# Fitting a helical minibinder to the loops of a yeast serine hydrolase

A site built largely from loops poses a mixed chemical problem. Its aromatic and aliphatic side chains offer surfaces to bury, but among them lie charges and exposed peptide groups that need new partners once water is displaced. The target here, a serine hydrolase domain-containing protein from Debaryomycetaceae, presented such a site to a 73-residue minibinder.

Target sequence: MSRGISKVLCLPGYLQSGATFAKKSSGLRKALTKQLGVELDYIDPCQTIESQSELGFPLAATEEESKNVWNSIVESGNNRRWFEHQGPSKNAGLDDSIQYIIDHINNNGPYDGIIGFSQGAAMAIMVTNSLQRMLPAHPPLKIGLFISGFCLTKPSDGNFSSENKERIAEITDLEQYKPEVVFSSDAEKYLKIDDDKGFDTDVILVYGENDSIVPAIRSKYVSTLYPASKVHFVPHDGAHYVPNQKPFVRKIVELFDQKVNEKL

Starting binder sequence: SKLRRLFRLLAQALGGESPEGLKIILEVGREAEKKGYSIAEAVKELFKKFKEEGIELTDIQIVAEAVKRVEGD

Predicted complex (target, then binder):
């Protein structure tokens, strides 16, 4: 009977349309819809990748095949991103993408939760943390599901060499990791929480123990932004993907259901 | 090097699904580094080898993410 979580915004990753994210998350999507009656709103990243040359590599063995792959990406709407990393404190398109999501929430809300994958989870984290500041009339999100998520950070020591970034990425102990990074300057305003005493969003951190694209330590680091009582860790044995296996899906549904019912 | 880092990432992200694919990733990585290939040249060679061997590990999203991570250094 309780409808505490009825509408949830879903943010795809890099080179991923909302439709593709919906397909890649089908086990989770179907379970949340059928078991909890949740409406899932999958949207497209608002920045368009205009040409295949922006990717920086050929998409196939021959130029003709590469053009065909690119045309397929465009036809499916997968030629999209939220931002483009250009330096330790420069993520092109970030401000516009945050504002686009805030405007979408304002026009189509209220939303009770947010789900994001990879780059989309990084956006979901920033939106969750800044929503009350950027859209004061909207209530706080009740739940955030951040799959292979990360904060936009840079080495705290100012050493941006690949060797130093690799050293930091290999740290597995969160307490040793924390002092090695700081927020990217262009993302800091979105990552800070204004009043953590009033923070009422439950945060689910999903990560792959073998994820080489977003190492597990980066996803664990997201926990440091929130009160420990609000963070739920859900690791899996895999790499960089949305898990759809029944035990994983059941765990996520349980967490959503607990927040929906909020038993006293 | 950036090439060595890239092919290590690709081996981890793609190679667990196919022993033949993993072997190709590692082999192309070594050859690309030896010959001084650019990232674009190395990725093209990888996709060429995958096509020649009938290996379906061309995941453009994963490759793009790996390239971005290496070039962000």
């Amino acid at each position: 009977m309780s409808r505490g979580i009825s509408k949830v915004l879903c943010l795809p990753g890099y080179l991923q349309s909302g439709a593709t994210f919906a397909k890649k998350s089908s086990g989770l999507r179907k379970a949340l819809t059928k078991q909890l009656g949740v409406e899932l709103d999958y949207i497209d990243p608002c920045q368009t990748i205009e040409s295949q040359s922006e990717l920086g590599f050929p998409l196939a063995a021959t130029e003709e095949e590469s053009k065909n792959v690119w045309n397929s990406i465009v036809e499916s709407g997968n030629n999209r991103r939220w931002f483009e990393h250009q330096g330790p404190s420069k993520n092109a398109g970030l401000d516009d993408s945050i504002q686009y999501i805030i405007d979408h929430i304002n026009n189509n809300g209220p939303y009770d939760g947010i789900i994001g994958f990879s780059q989309g989870a990084a956006m979901a984290i920033m939106v969750t943390n800044s929503l009350q500041r950027m859209l004061p009339a909207h209530p706080p999100l009740k739940i955030g599901l951040f799959i292979s998520g990360f904060c936009l950070t840079k080495p705290s020591d100012g050493n941006f060499s690949s060797e130093n970034k690799e050293r930091i990425a290999e740290i597995t102990d969160l307490e040793q990791y924390k002092p090695e990074v700081v927020f990217s300057s262009d993302a800091e305003k979105y990552l800070k929480i204004d009043d953590d005493k009033g923070f009422d969003t439950d945060v689910i951190l999903v990560y792959g123990e073998n994820d080489s694209i977003v190492p597990a330590i980066r996803s664990k680091y997201v926990s440091t932004l929130y009160p420990a009582s609000k963070v739920h860790f859900v690791p899996h044995d895999g790499a960089h993907y949305v898990p759809n296996q029944k035990p994983f899906v059941r765990k996520i549904v349980e967490l959503f259901d607990q927040k929906v019912n909020e038993k006293l | 090097s950036k090439l060595r880092r890239l092919f290590r990432l690709l081996a981890q992200a793609l190679g667990g699904e196919s022993p033949e694919g993993l072997k190709i990733i590692l082999e192309v990585g070594r050859e690309a580094e030896k010959k001084g290939y650019s990232i674009a040249e190395a990725v093209k060679e990888l996709f060429k080898k995958f096509k020649e061997e009938g290996i379906e590990l061309t995941d453009i999203q994963i490759v793009a993410e790996a390239v971005k991570r290496v070039e962000g250094d």

All structures and effects on binding were computed, and none was measured.

In the starting model, binder helix 3 lay against the target loop from Phe57 to Ala61. Helix 4 reached target Tyr14, Phe57, Ile213 and His240, while helix 1 met target Glu166, Ser212 and Ile213. Each mutant was made from, and compared with, the best design up to that point, called the reference.

## 1. Alanine 64 to glutamate and arginine 69 to asparagine

With these two replacements in helix 4, the binder was predicted to bind far worse. Ala64 had rested against target Phe57, and Arg69 had touched target Pro215 and hydrogen-bonded to the backbone of Ser212 and Ile213. The mutant could not be placed reliably on the target. A carboxylate beside an aromatic ring and the shorter reach of asparagine were both plausible liabilities.

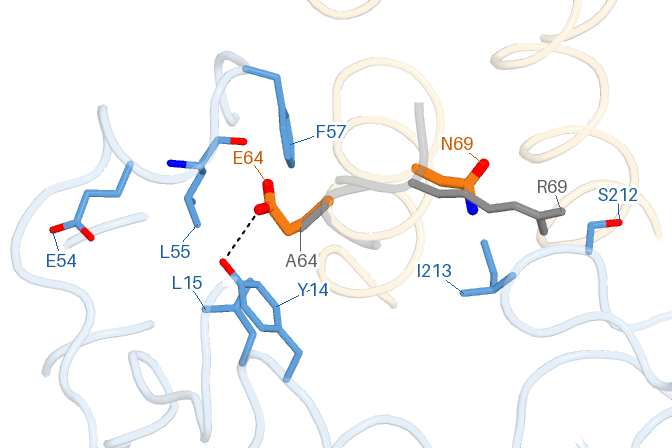
Alanine 64 to glutamate and arginine 69 to asparagine, with old side chains in gray, new ones in orange, and target residues including Tyr14, Phe57, Ser212 and Ile213 in blue. Throughout, dashed lines are the polar contacts of just the one model drawn; the description keeps to bonds found in a majority of the models.

## 2. Leucine 9 to isoleucine and phenylalanine 47 to histidine

This mutant came out far ahead in the prediction and became the reference. In helix 1, Ile9 gave up leucine's backbone hydrogen bond to target Ser212 but packed against both Ser212 and Ile213. In helix 3, Phe47 had covered target Phe57 through Ala60, whereas His47 lay against Leu59 through Ala61 and hydrogen-bonded to the backbone of Pro58 and Leu59.

Elsewhere, binder Val43 reached target Pro58 and binder Lys68 bonded to target Tyr14, while binder Arg69 lost its bond to target Ser212. Imidazole can satisfy peptide groups that a phenyl ring only covers, and isoleucine added nonpolar contact, so either replacement could have supplied the gain.

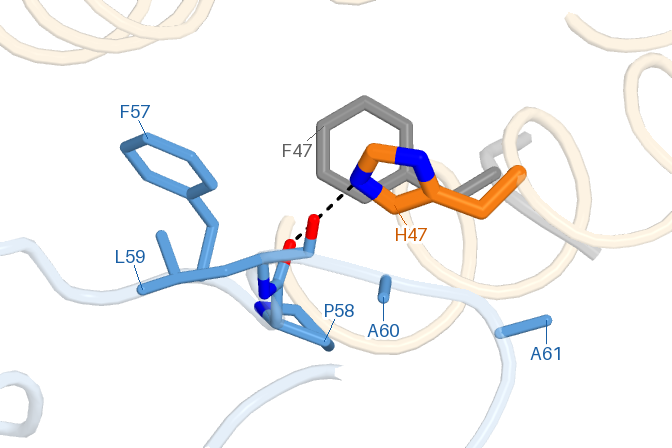
Phenylalanine 47 to histidine beside target Phe57 through Ala61.

## 3. Alanine 40 to serine and valine 67 to leucine

Predicted affinity decreased sharply, and the pair was discarded. Ala40 in helix 3 had contacted target Pro58, and Val67 in helix 4 had contacted target Phe57. No dependable model of the complex emerged. Serine may have put an unpartnered hydroxyl against the proline, or leucine may have crowded the aromatic ring.

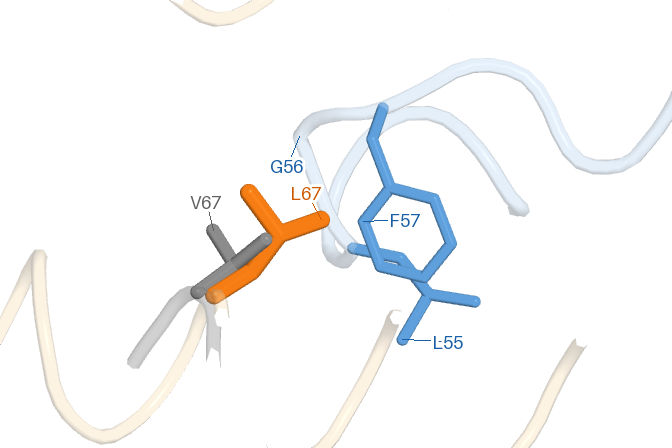
Valine 67 to leucine, laid onto the earlier design's pose, with target Leu55, Gly56 and Phe57.

## 4. Glutamate 65 to lysine and aspartate 73 to lysine

The double charge reversal was computed to be strongly unfavorable. Binder Glu65 in helix 4 had lain against target Tyr14 and Ile213 and hydrogen-bonded to Ser118 and His240, but lysine kept only the Ile213 contact. The terminal Asp73 had met target Ser162 and Lys165, whereas Lys73 merely grazed target His85. Binder Ile60 also left target Phe57.

An ammonium group cannot accept hydrogen bonds as a carboxylate does, which made position 65 a likely source of the loss, although the two effects were not separated.

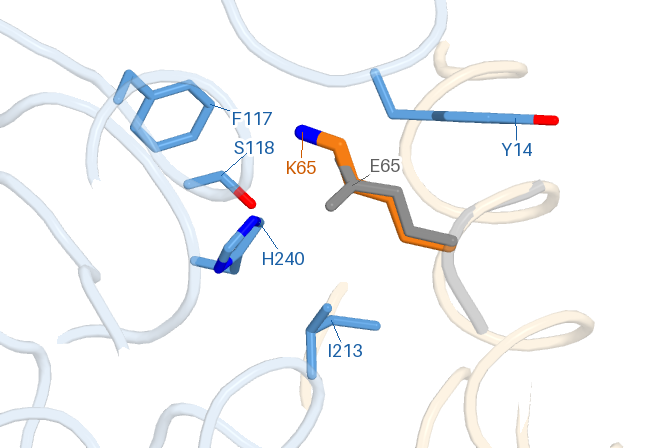
Glutamate 65 to lysine among target Tyr14, Phe117, Ser118, Ile213 and His240.

## 5. Glutamate 65 to arginine and alanine 66 to glycine

These adjacent replacements left the mutant far behind in the prediction, with no trustworthy bound arrangement. The carboxylate that had engaged target Ser118 and His240 again gave way to a cation. Binder Ala66 had only brushed target Ile213, but glycine could have added a penalty by loosening helix 4.

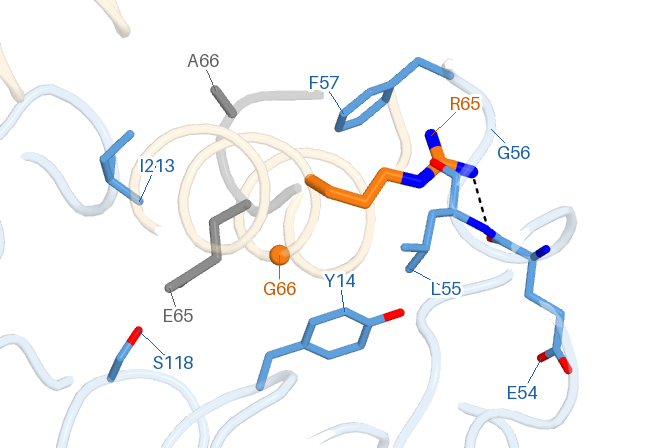
Glutamate 65 to arginine and alanine 66 to glycine, with target residues including Tyr14, Phe57, Ser118 and Ile213.

## 6. Valine 63 to phenylalanine and glycine 72 to tryptophan

The mutant bearing these two aromatic residues was predicted to bind worse. Phe63 in helix 4 kept valine's contact with target Phe57. In the binder's tail, Trp72 lay against target His85 and Phe150, and the backbone hydrogen bond at this position moved from target Lys165 to His85.

Binder Arg69 gained contacts with target Ser212 and Ile213, but binder Ile9, His47 and Ile60 each lost an interaction, and binder Glu71 approached the like charge of target Glu84. The added bulk may have won local packing at the expense of the wider fit.

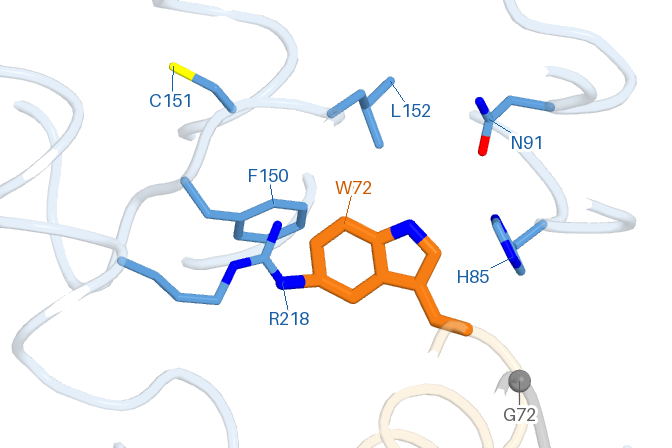
Glycine 72 to tryptophan, with target residues including His85 and Phe150.

## 7. Isoleucine 62 to tryptophan and aspartate 73 to leucine

A large decrease in predicted affinity followed, and the binder's placement became uncertain. Ile62 in helix 4 had fitted against target Ile213 and His240, where an indole may have been too large. Leucine at the terminus also removed a negative charge from beside target Ser162 and Lys165.

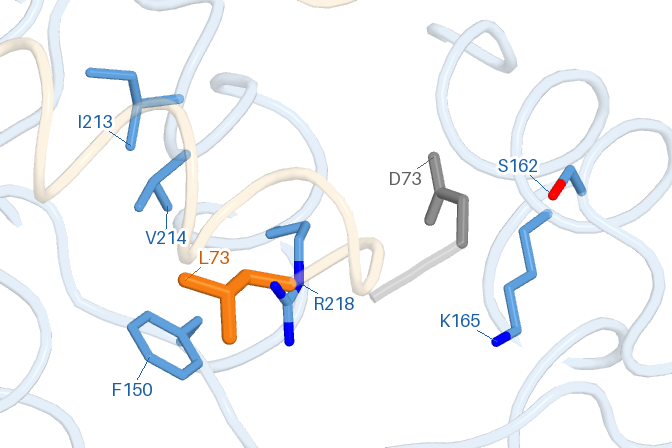
Aspartate 73 to leucine, laid onto the earlier design's pose, with target residues including Ser162, Lys165 and Arg218.

## 8. Lysine 44 to arginine and arginine 69 to proline

This combination was computed to be highly unfavorable. Arg44 in helix 3 kept lysine's contact with target Pro58 and added hydrogen bonds to the backbone of Ala60 and Ala61. Arg69 had lightly touched target Ala169, Ser212, Ile213 and Pro215, whereas Pro69 only skimmed target His85.

Binder Glu65 and Lys68 lost interactions with target Tyr14, and binder Gly72 lost its bond to target Lys165. Proline lacks the amide hydrogen that a helix uses, so it may have distorted the end of helix 4 and outweighed any benefit from Arg44.

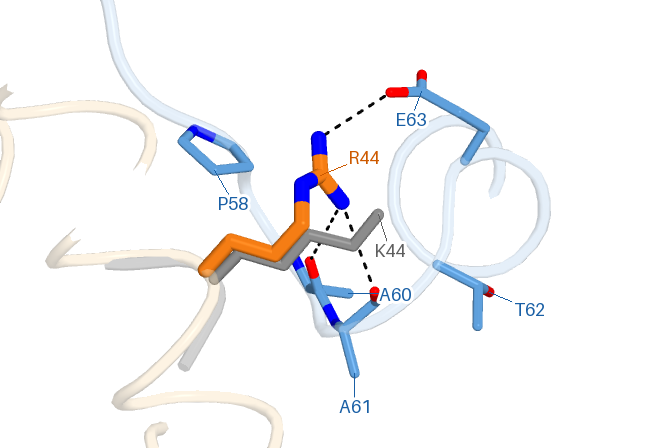
Lysine 44 to arginine, with target residues including Pro58, Ala60 and Ala61.

## 9. Valine 43 to isoleucine and histidine 47 to phenylalanine

Predicted affinity was essentially unchanged by these helix 3 replacements, and mutant 2 remained the reference. Ile43 held target Phe57 but no longer Pro58. Phe47 covered target Pro58 through Ala60 without histidine's hydrogen bonds. Binder Lys51 gained packing against target Glu65, while binder Lys48 left target Ala61.

The result cautioned against crediting histidine alone for the gain in mutant 2. Ile9 may have contributed much of it, or Ile43 may have compensated here.

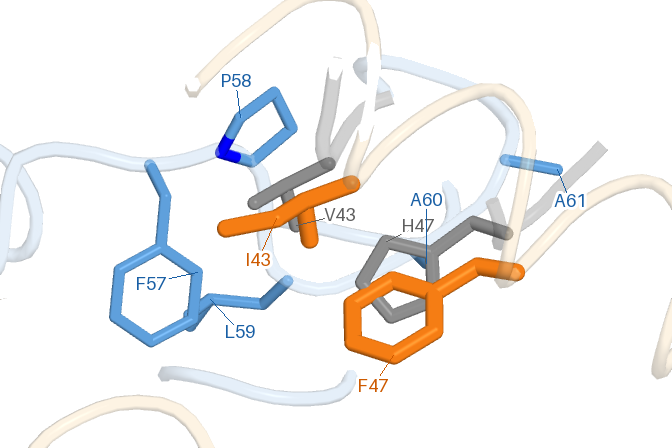
Histidine 47 to phenylalanine and valine 43 to isoleucine beside target Phe57 through Ala61.

## 10. Histidine 47 to lysine and glutamine 61 to threonine

The mutant came out far behind in the prediction and yielded no reliable complex. Flexible lysine replaced the ring that had lain along target Leu59 through Ala61. In helix 4, binder Gln61 had hydrogen-bonded to the backbone of target Tyr14, which the shorter, branched threonine might not have reached. Either change could have been responsible.

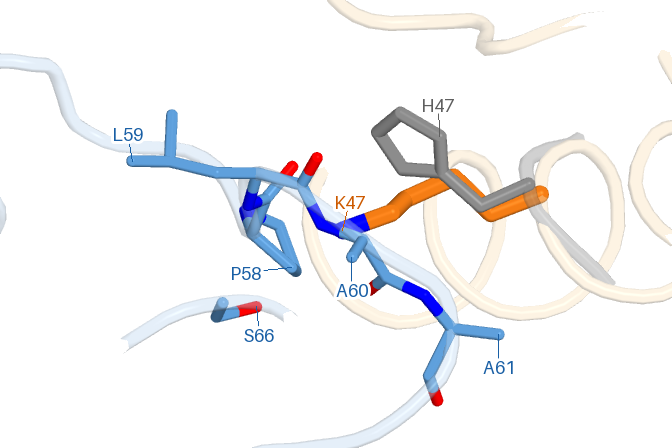
Histidine 47 to lysine, laid onto the earlier design's pose, with target Pro58 through Ala61 and Ser66.

## 11. Arginine 5 to leucine and aspartate 73 to glutamate

These replacements were computed to be roughly neutral and were not kept. Arg5 in helix 1 had made glancing contact with target Glu166, and Leu5 found no consistent partner. Glu73 lost aspartate's hold on target Ser162 and scarcely reached Lys165, while binder Lys68 lost its hydrogen bond to target Tyr14. These interactions therefore appeared dispensable.

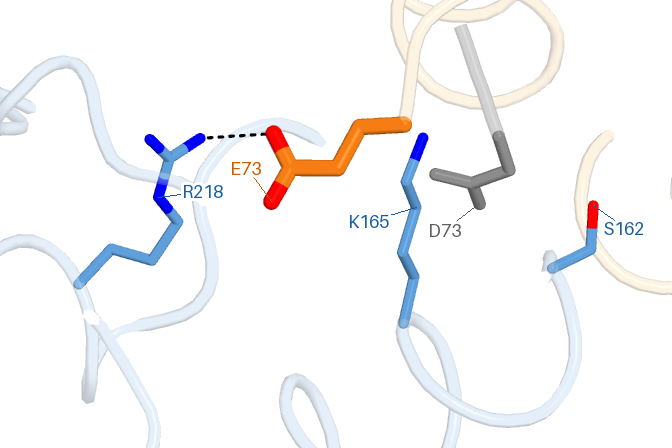
Aspartate 73 to glutamate with target Ser162, Lys165 and Arg218.

## 12. Glutamine 61 to glutamate and aspartate 73 to glutamate

Here the binder was predicted to bind much worse. Glu61 exchanged glutamine's hydrogen bond to the target Tyr14 backbone for contact with target Leu15 and a salt bridge to Lys24. Glu73 bonded through its backbone to target Ser162 and Lys165. Binder Ile62 parted from target His240, and binder Lys68 again lost its bond to target Tyr14.

Because Glu73 had been tolerated in mutant 11, position 61 was the likelier cause. An amide can donate a hydrogen bond to a backbone carbonyl and a carboxylate cannot, and the salt bridge was apparently no substitute.

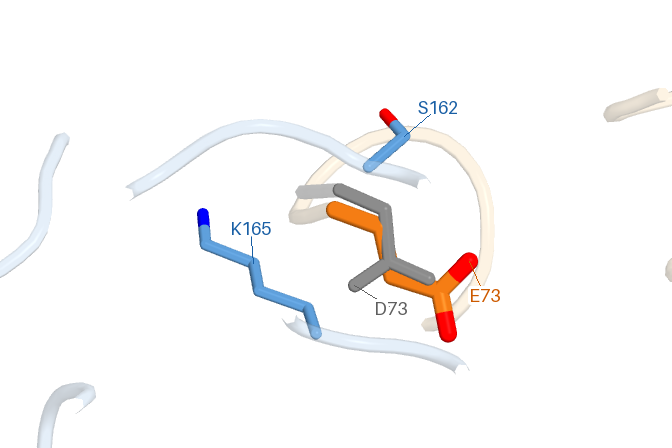
Aspartate 73 to glutamate with target Ser162 and Lys165.

## 13. Histidine 47 to tyrosine and alanine 64 to tryptophan

Enlarging both residues decreased predicted affinity greatly and left the binding geometry unresolved. Binder Ala64 had sat against target Tyr14 and Phe57, probably with too little room for tryptophan. Phenylalanine had been tolerated at position 47, which cast more suspicion on Trp64, although tyrosine's hydroxyl might also have disturbed the fit to the target loop.

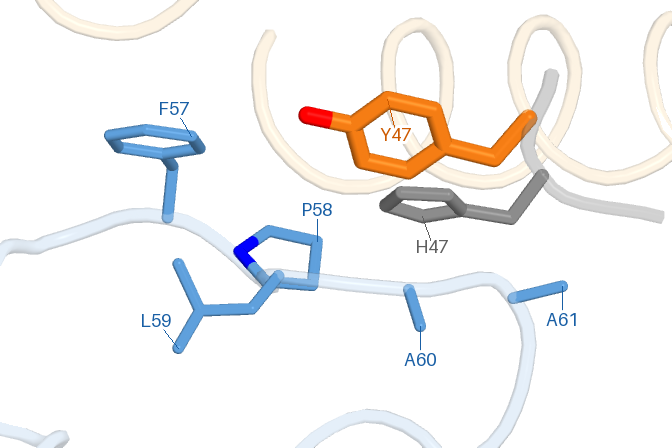
Histidine 47 to tyrosine with target Phe57 through Ala61.

## 14. Alanine 40 to proline and lysine 44 to leucine

This helix 3 pair was computed to be favorable, and both replacements passed into the new reference. Ala40 and Lys44 had each rested on target Pro58. Pro40 only lightly met target Gly56 and Pro58, while Leu44 spanned target Pro58 and Ala61. Binder Gly72 lost its bond to target Lys165.

Leucine plausibly suited this nonpolar patch, and proline is more easily accommodated near the start of a helix than late in one. Their separate contributions remained unknown.

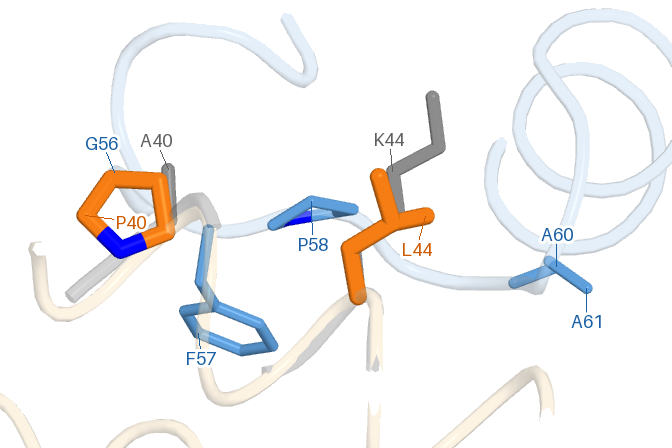
Lysine 44 to leucine and alanine 40 to proline, with target residues including Gly56, Pro58 and Ala61.

## 15. Glutamine 12 to methionine and histidine 47 to arginine

Against the new reference, this mutant fell far behind in the prediction. In helix 1, Met12 touched target Ser212 but lacked glutamine's hydrogen bond to it. Arg47 kept histidine's bonds to the backbone of target Pro58 and Leu59, but lost the bond to Ala60 and the packing against Pro58 and Ala61.

Binder Ile9 traded contact with target Ile213 for a backbone bond to Ser212, and binder Ile60 reached target Ile73. Losing either the amide at 12 or the compact ring at 47 could have explained the decline.

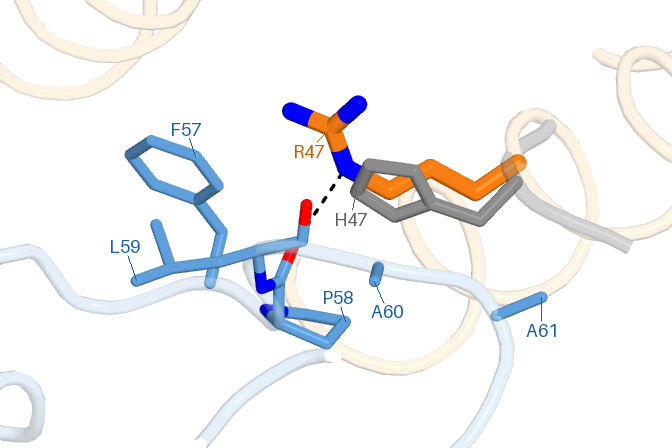
Histidine 47 to arginine beside target Phe57 through Ala61.

## What the site asked of a binder

The best design was mutant 14, which was predicted to bind far better than the start. It carried leucine 9 to isoleucine, alanine 40 to proline, lysine 44 to leucine and phenylalanine 47 to histidine.

Final binder sequence: SKLRRLFRILAQALGGESPEGLKIILEVGREAEKKGYSIPEAVLELHKKFKEEGIELTDIQIVAEAVKRVEGD

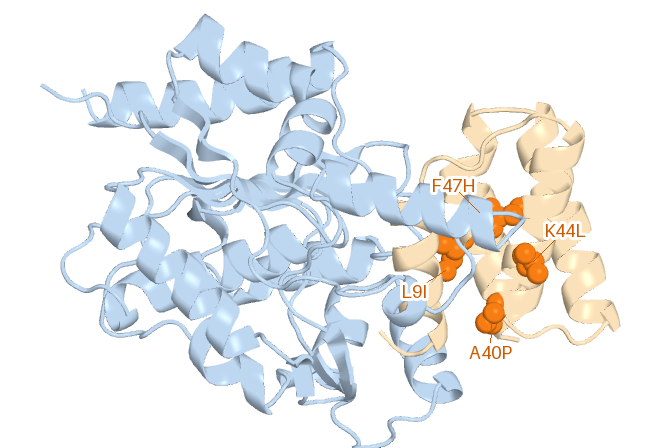
The whole final complex, with the target in pale blue, the binder in pale orange and side chains that differ from the start as orange spheres.

Because replacements came in pairs, preferences at single positions were inferences. Along the target's Phe57 to Ala61 loop, the predictions favored aliphatic side chains at binder positions 43 and 44, accompanied by Pro40, and a compact ring at 47. Histidine there bonded to the loop's backbone, though phenylalanine did about as well alongside Ile43. Binder Ile60, Val63, Ala64 and Val67 completed the cover of target Phe57, while binder Ile9 and Ile62 packed against target Ile213.

The favored polar groups were an amide at binder position 61 for the target Tyr14 backbone, a carboxylate at 65 for target Ser118 and His240, and possibly an amide at 12 for target Ser212. Binder positions 5 and 73 appeared more forgiving. The predictions disfavored mutants with lysine or arginine at 47 or 65, glutamate or threonine at 61, added bulk at 62, 63, 64 or 67, or glycine or proline within helix 4.